# Minibinder mutations at a helix-and-strand surface of pyruvate synthase

The site on pyruvate synthase posed a problem of mixed chemistry: exposed leucine, isoleucine and tyrosine side chains lay among polar groups and backbone, and a binder had to cover the former while leaving hydrogen-bond partners for the latter. All structures and changes in binding described here were predicted, not measured.

Target sequence: MIEIRIHGRGGQGAVTSSKLAGLAASIEGKYGQGLPFYGFERRGAPVEVYLRFDERPILVSSRVYEPDGIIVLDPILAELEGVVAQGLREGGFAVLNTLKDPGEIGYAGRLSRVAAVDATGIALKTLGQPITNTAILGAFARATDVVKLSSLEEAVRQILPGRFHGANIEALRTAYDETRVREM

Starting 70-residue minibinder: MFFGLYILDLLQDKVDNGKELPEKSIFNRVMKNQKGELDYLKKNYDKLSKEEQKEFEYYSKIYKELDKYQ

Computed backbone of the complex, before any changes:
Amino acid sequence: MIEIRIHGRGGQGAVTSSKLAGLAASIEGKYGQGLPFYGFERRGAPVEVYLRFDERPILVSSRVYEPDGIIVLDPILAELEGVVAQGLREGGFAVLNTLKDPGEIGYAGRLSRVAAVDATGIALKTLGQPITNTAILGAFARATDVVKLSSLEEAVRQILPGRFHGANIEALRTAYDETRVREM
Amino acid sequence: MFFGLYILDLLQDKVDNGKELPEKSIFNRVMKNQKGELDYLKKNYDKLSKEEQKEFEYYSKIYKELDKYQ
């Protein structure tokens, strides 16, 4: 079982990221679970979503306090070790929306893998809006192979309205190709 | 909450609104995966909360409706 915590802000689409990833896992014959935590009800407030993936069905429905990895949608949150890296297991992974190189991340030395992508820039170019939920999943697929890029593309086709398919698939592919991964 | 079973809601919504289901091979693979989830919950039914048991029963009914498209 792989346990992941997604960090974002209200309006960045963290729940949609979990639904896309969960359907991608199902397409591959894997089991995915996403559990949103709505502790903050204000727009722009920090949001957490808990992901679990396994080759077997998942009964656990608790929060993820000690994640194997993190996915960070917001570039400001990516700098806040006390928020996004809390309980993150040594030797775990991070997938970050950041302009920084993976080695410049303050908590990278504790991790086995750090992935960095300018998901905001990709989202602006492809979608016309800084909504990073799809692009960050391209980086997640590149860094971890927990779900494949092709499965995420199909998940986009099934979950998002048809007029958004082309731009979101481009965002996935661009992020997959542009993600910088460093093994530590 | 069985958040992986939201996929059954997604597929049922497509049927209810006359939208296209996934390509047949993908649809059947997803349905097999969802059945695996439901079968596991059924084997562990006594370990589920009452609310989780209601969710299991809800999704089991949706699965039966969607099964006719396999």

Each variant was made from, and compared with, the best design so far, termed the template. Mutated residues always belong to the binder.

## 1. Serine in place of Ile7 and aspartate in place of Asn33

Ile7, in the binder's first helix, rested on target Leu23. Asn33, in the second, hydrogen-bonded to target Ser26 and the Lys30 backbone and lay against Tyr31. The bottom line was much poorer predicted binding. No reliable pose emerged. Lost hydrophobic cover or the new charge could have been responsible.

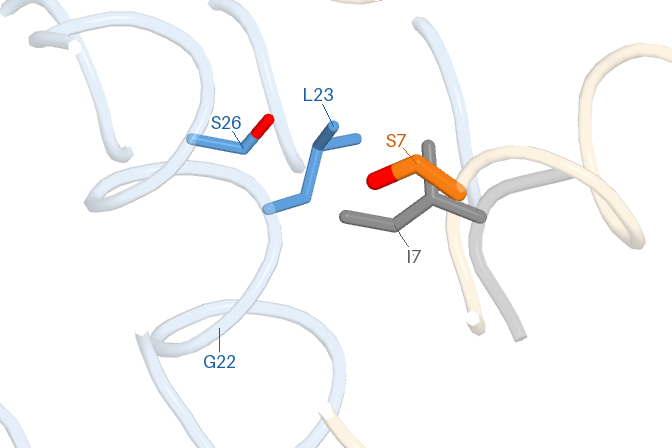
Serine in place of Ile7, overlaid on the template's pose near target Gly22, Leu23 and Ser26 (old side chain gray, new orange, target blue). These views use one predicted model apiece and draw its polar contacts as dashes; the text counts only contacts that most of the models share.

## 2. Serine in place of Gly36

Gly36, in the second helix, grazed target Tyr31 and Pro57. This variant was a predicted regression from the template. Serine packed against Tyr31, but its hydroxyl may have been poorly accommodated so close to the ring.

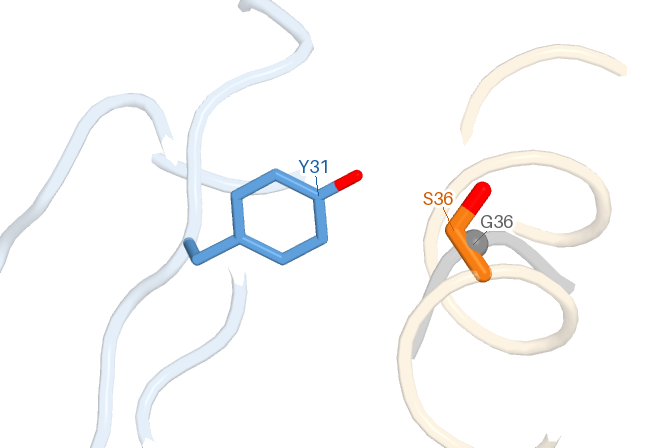
Serine in place of Gly36, beside target Tyr31.

## 3. Glycine in place of Glu52

Glu52, in the third helix, only brushed target Ser61. For this variant, the interface was predicted to bind far worse. Glycine made no lasting contact, while binder Arg29 gained packing on target Ile27. These changes hardly explained the loss; flexible glycine may have destabilized the helix.

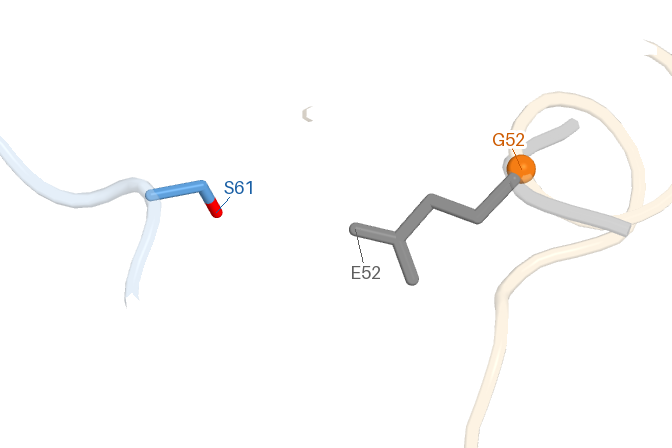
Glycine in place of Glu52, near target Ser61.

## 4. Alanine in place of Glu37

Glu37, in the second helix, made glancing contact with target Tyr31, Pro57 and Ile58. Predicted binding under this mutation was improved, and the variant became the template. Alanine settled against Tyr31. A helix-favoring methyl group probably suited this nonpolar patch better than a carboxylate.

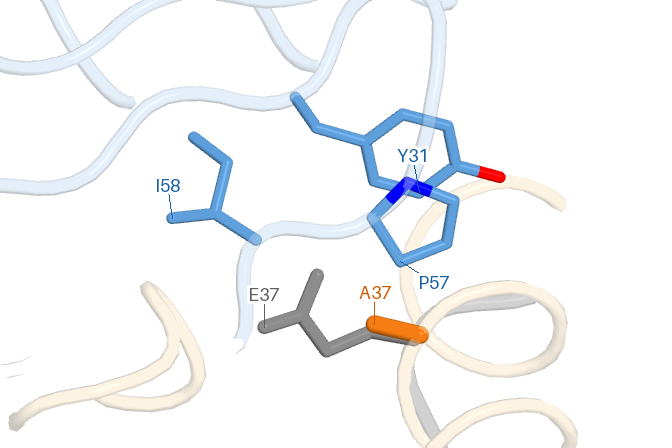
Alanine in place of Glu37, with target Tyr31, Pro57 and Ile58.

## 5. Arginine in place of Phe2

Phe2, in the N-terminal loop, lay against target Leu35 and Ser61. On balance, predicted binding was unaffected, and the template was kept. Arginine reached the same residues, suggesting that its long aliphatic stem could stand in for the ring.

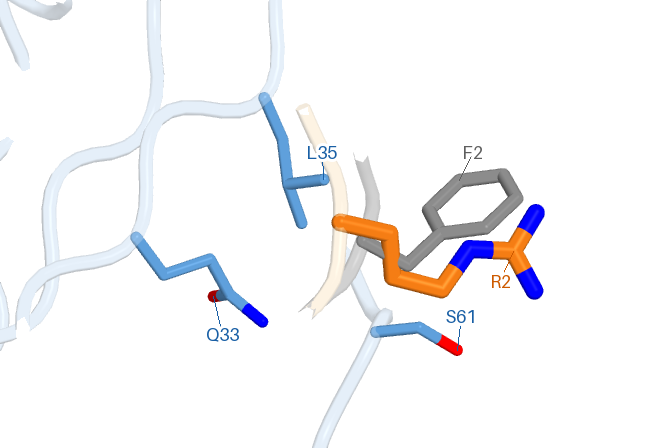
Arginine in place of Phe2, with target Gln33, Leu35 and Ser61.

## 6. Glutamine in place of Lys14

Lys14, in the first helix, packed along target Gln158 and hydrogen-bonded to both its side chain and its backbone. The variant fell far behind the template in predicted binding. It could not be placed on the target with confidence. The shorter, neutral glutamine presumably could not reproduce the bonds made by lysine's ammonium group.

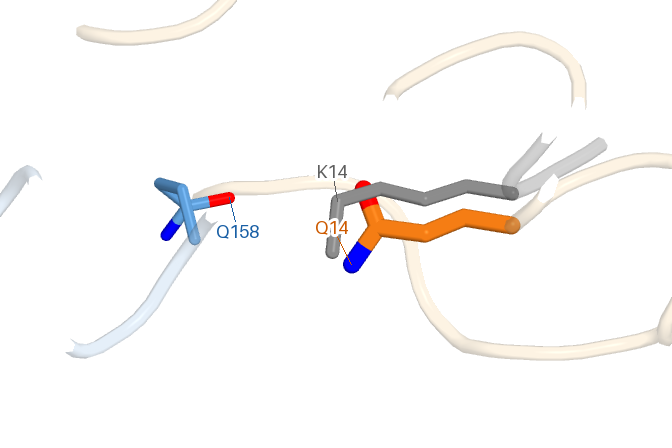
Glutamine in place of Lys14, near target Gln158.

## 7. Phenylalanine in place of Tyr40 and lysine in place of Glu65

Tyr40, in the second helix, covered target Pro57 and Leu59; Glu65, in the third, had no persistent target contact. For this variant, the interface was predicted to bind better, and both mutations were carried forward. Phenylalanine kept the same partners, and lysine stayed off the interface. Removing a hydroxyl may have suited the nonpolar loop, but an indirect effect of the charge reversal could not be excluded.

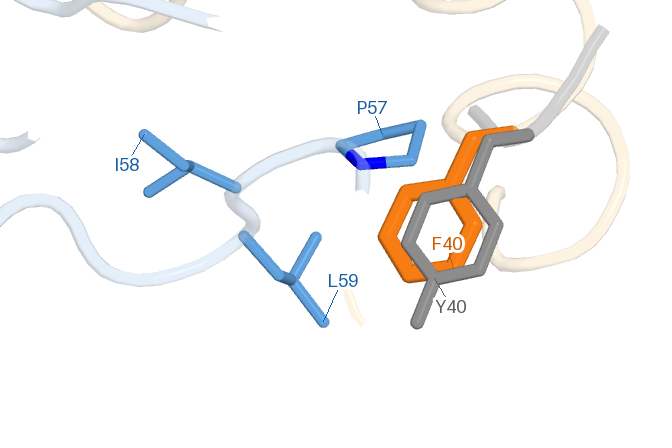
Phenylalanine in place of Tyr40, with target Pro57, Ile58 and Leu59.

## 8. Alanine in place of Pro22 and leucine in place of Asn33

Pro22, in a binder loop, leaned on target Gln158, and Asn33 bonded to target Ser26 and the Lys30 backbone. Predicted binding under these mutations was severely impaired. Alanine scarcely reached Gln158. Leucine contacted target Ser26, Gly29, Lys30 and Tyr31 without hydrogen bonding, and binder Val30 and Ala37 lost their packing on target Ile27 and Tyr31, respectively. Either the missing bonds or a loosened loop could have been costly.

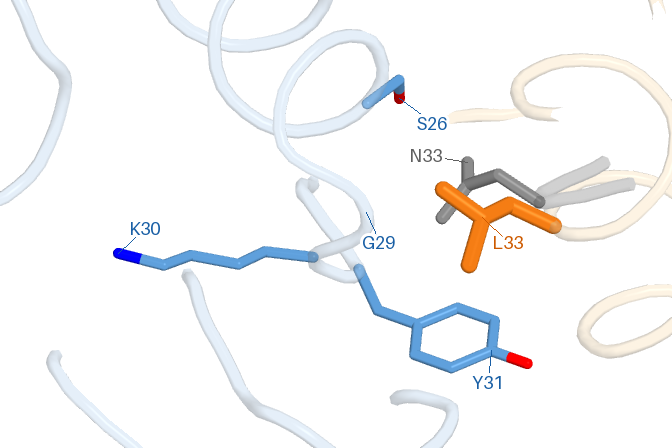
Leucine in place of Asn33, with target Ser26, Gly29, Lys30 and Tyr31.

## 9. Threonine in place of Asn33

Asn33 lay against target Ser26 and Tyr31, hydrogen-bonding to Ser26 and the Lys30 backbone. The net result was improved predicted binding, and threonine entered the template. It gave up the backbone bond but kept the Ser26 bond and added packing on target Gly29. Binder Ile26, Arg29 and Val30 gained contacts with target Ile27, Gly29 and Ser26, respectively, although Ala37 left Tyr31. The compact side chain probably let this part of the helix sit closer while still satisfying Ser26.

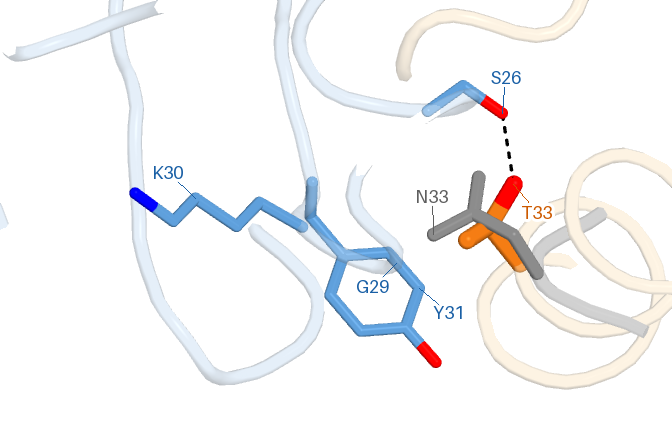
Threonine in place of Asn33, with target Ser26, Gly29, Lys30 and Tyr31.

## 10. Aspartate in place of Leu41 and glycine in place of Glu52

Leu41, in the second helix, skimmed target Leu59, and in this template Glu52 hydrogen-bonded to target Ser61. The variant was a large predicted regression. Aspartate remained marginal to Leu59, glycine lost Ser61, and binder Phe3 shifted from Leu59 toward target Val15, Lys19 and Gly34. Glycine had been very costly alone and might have accounted for this result, leaving aspartate's share unknown.

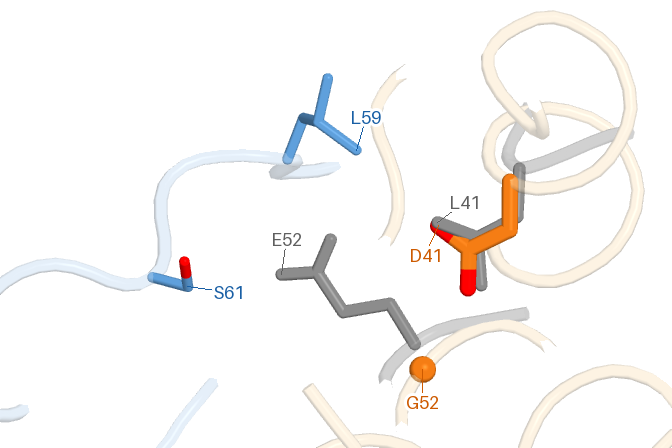
Aspartate in place of Leu41 and glycine in place of Glu52, near target Leu59 and Ser61.

## 11. Methionine in place of Phe3 and tryptophan in place of Tyr6

Phe3, in the N-terminal loop, now rested on target Ile58 and Leu59. Tyr6, in the first helix, packed on target Lys19 and hydrogen-bonded to the backbone of Lys19 and Leu23. This interface was predicted to bind about as well as before, and the template stood. Methionine contacted Pro57 and Ile58; tryptophan lay against Lys19 and Ile159 without the backbone bonds. The larger ring may have offset their loss, though the mutations were not separated.

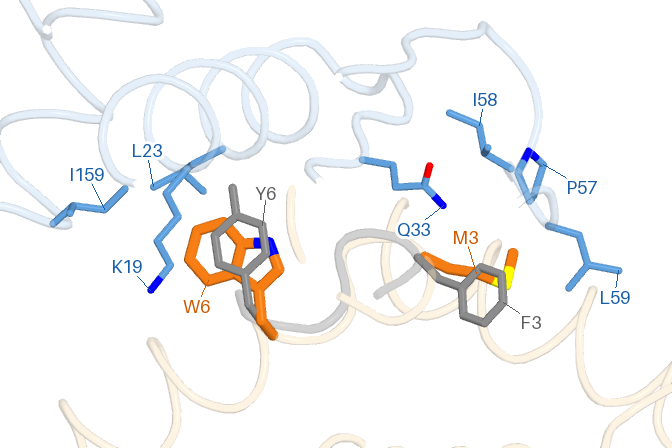
Methionine in place of Phe3 and tryptophan in place of Tyr6, with target residues including Lys19, Pro57, Ile58 and Ile159.

## 12. Tryptophan in place of Met1

Met1, at the binder's N-terminus, touched target Lys19 and Gly34. Predicted binding under this mutation was preserved, and the template was retained. Tryptophan only grazed target Gly34 and Leu35, suggesting that the terminal side chain contributed little.

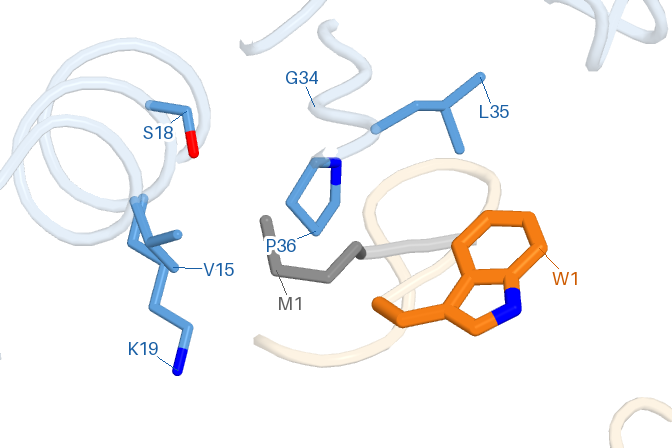
Tryptophan in place of Met1, near target Lys19, Gly34 and Leu35.

## 13. Valine in place of Tyr6

Tyr6 lay along target Lys19 and bonded to the backbone there and at Leu23. The upshot was poorer predicted binding. Valine held no stable contact, binder Phe3 moved from target Leu59 toward Ser18, Lys19 and Gly34, and the second helix lost some packing. Valine was probably too short to span a gap that both aromatic residues had bridged.

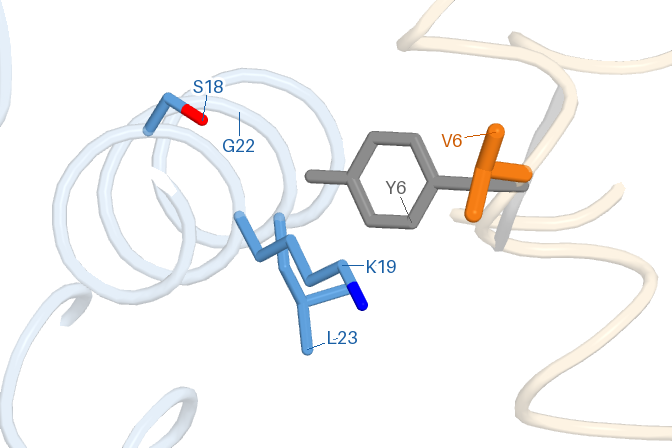
Valine in place of Tyr6, near target Ser18, Lys19, Gly22 and Leu23.

## 14. Glutamate in place of Phe3 and asparagine in place of Thr33

Phe3 covered target Ile58 and Leu59, while Thr33 bonded to target Ser26 and packed against Gly29 and Tyr31. Relative to the template, this was a steep predicted decline. Glutamate moved to target Gly34, Leu35 and Pro36, and binder Leu10 lost target Ile159. Asparagine regained its Lys30 backbone bond, but the Gly29 packing disappeared. Reversing the earlier gain at position 33 probably contributed, and a charge at position 3 may have added to the cost.

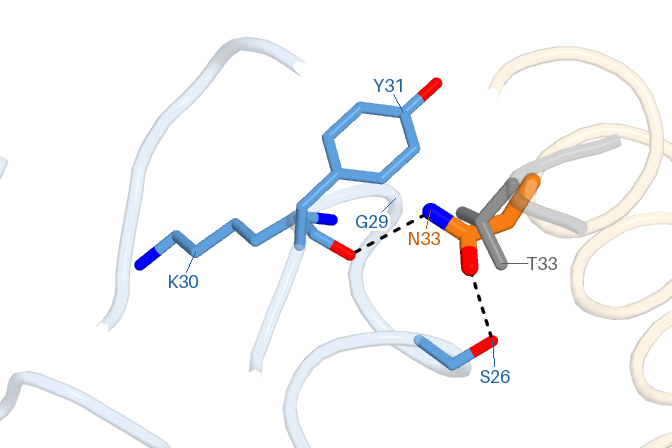
Asparagine in place of Thr33, with target Ser26, Gly29, Lys30 and Tyr31.

## 15. Glutamine in place of both Arg29 and Glu52

Arg29, in the second helix, hydrogen-bonded to the backbone of target Ile27 and packed on Ile27 and Gly29; Glu52 bonded to target Ser61. For this variant, the interface was predicted to bind worse. The glutamine at position 29 kept only the Gly29 contact, that at 52 scarcely met Ser61, and binder Ile26 lost Ile27. Neutral amides seemed unable to maintain these bonds, though either mutation could have dominated.

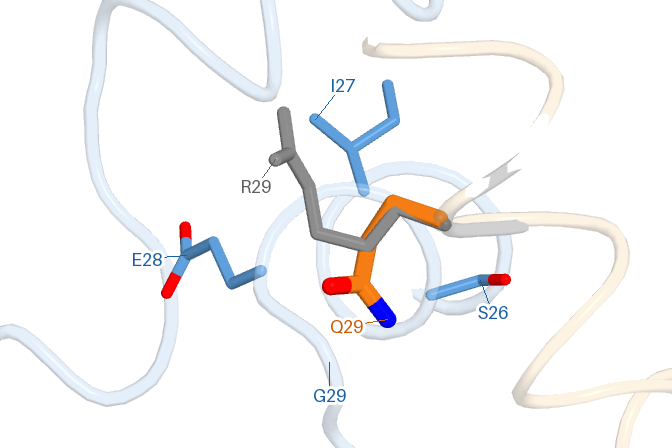
Glutamine in place of Arg29, with target Ser26, Ile27, Glu28 and Gly29.

## What the predictions favored at this site

The best design was variant 9, carrying Thr33, Ala37, Phe40 and Lys65. It was predicted to bind far better than the starting design, through a confidently modelled interface.

Final sequence: MFFGLYILDLLQDKVDNGKELPEKSIFNRVMKTQKGALDFLKKNYDKLSKEEQKEFEYYSKIYKKLDKYQ

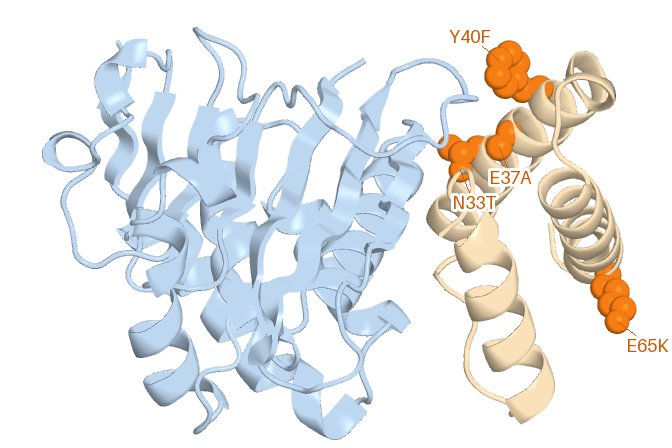
The final complex, with the target pale blue, the binder pale orange and the mutated side chains as orange spheres.

The predictions favored lysine at binder position 14 to engage target Gln158, a large aromatic at 6 along target Lys19, and threonine at 33 to bond with target Ser26. Near target Tyr31, they preferred glycine at 36 and alanine at 37. Phe40 over target Pro57 and Leu59 was favored only as tested, together with Lys65.

Less directly supported were hydrophobic side chains at binder positions 3, 7, 10, 26 and 30, covering target Leu23, Ile27, Ile58, Leu59 and Ile159, and the bonds from binder Arg29 and Glu52 to the target's Ile27 backbone and Ser61. Positions 1 and 2 tolerated the changes tried. The clearest mutations to avoid were glutamine at 14 and glycine at 52, followed by valine at 6 and serine at 36.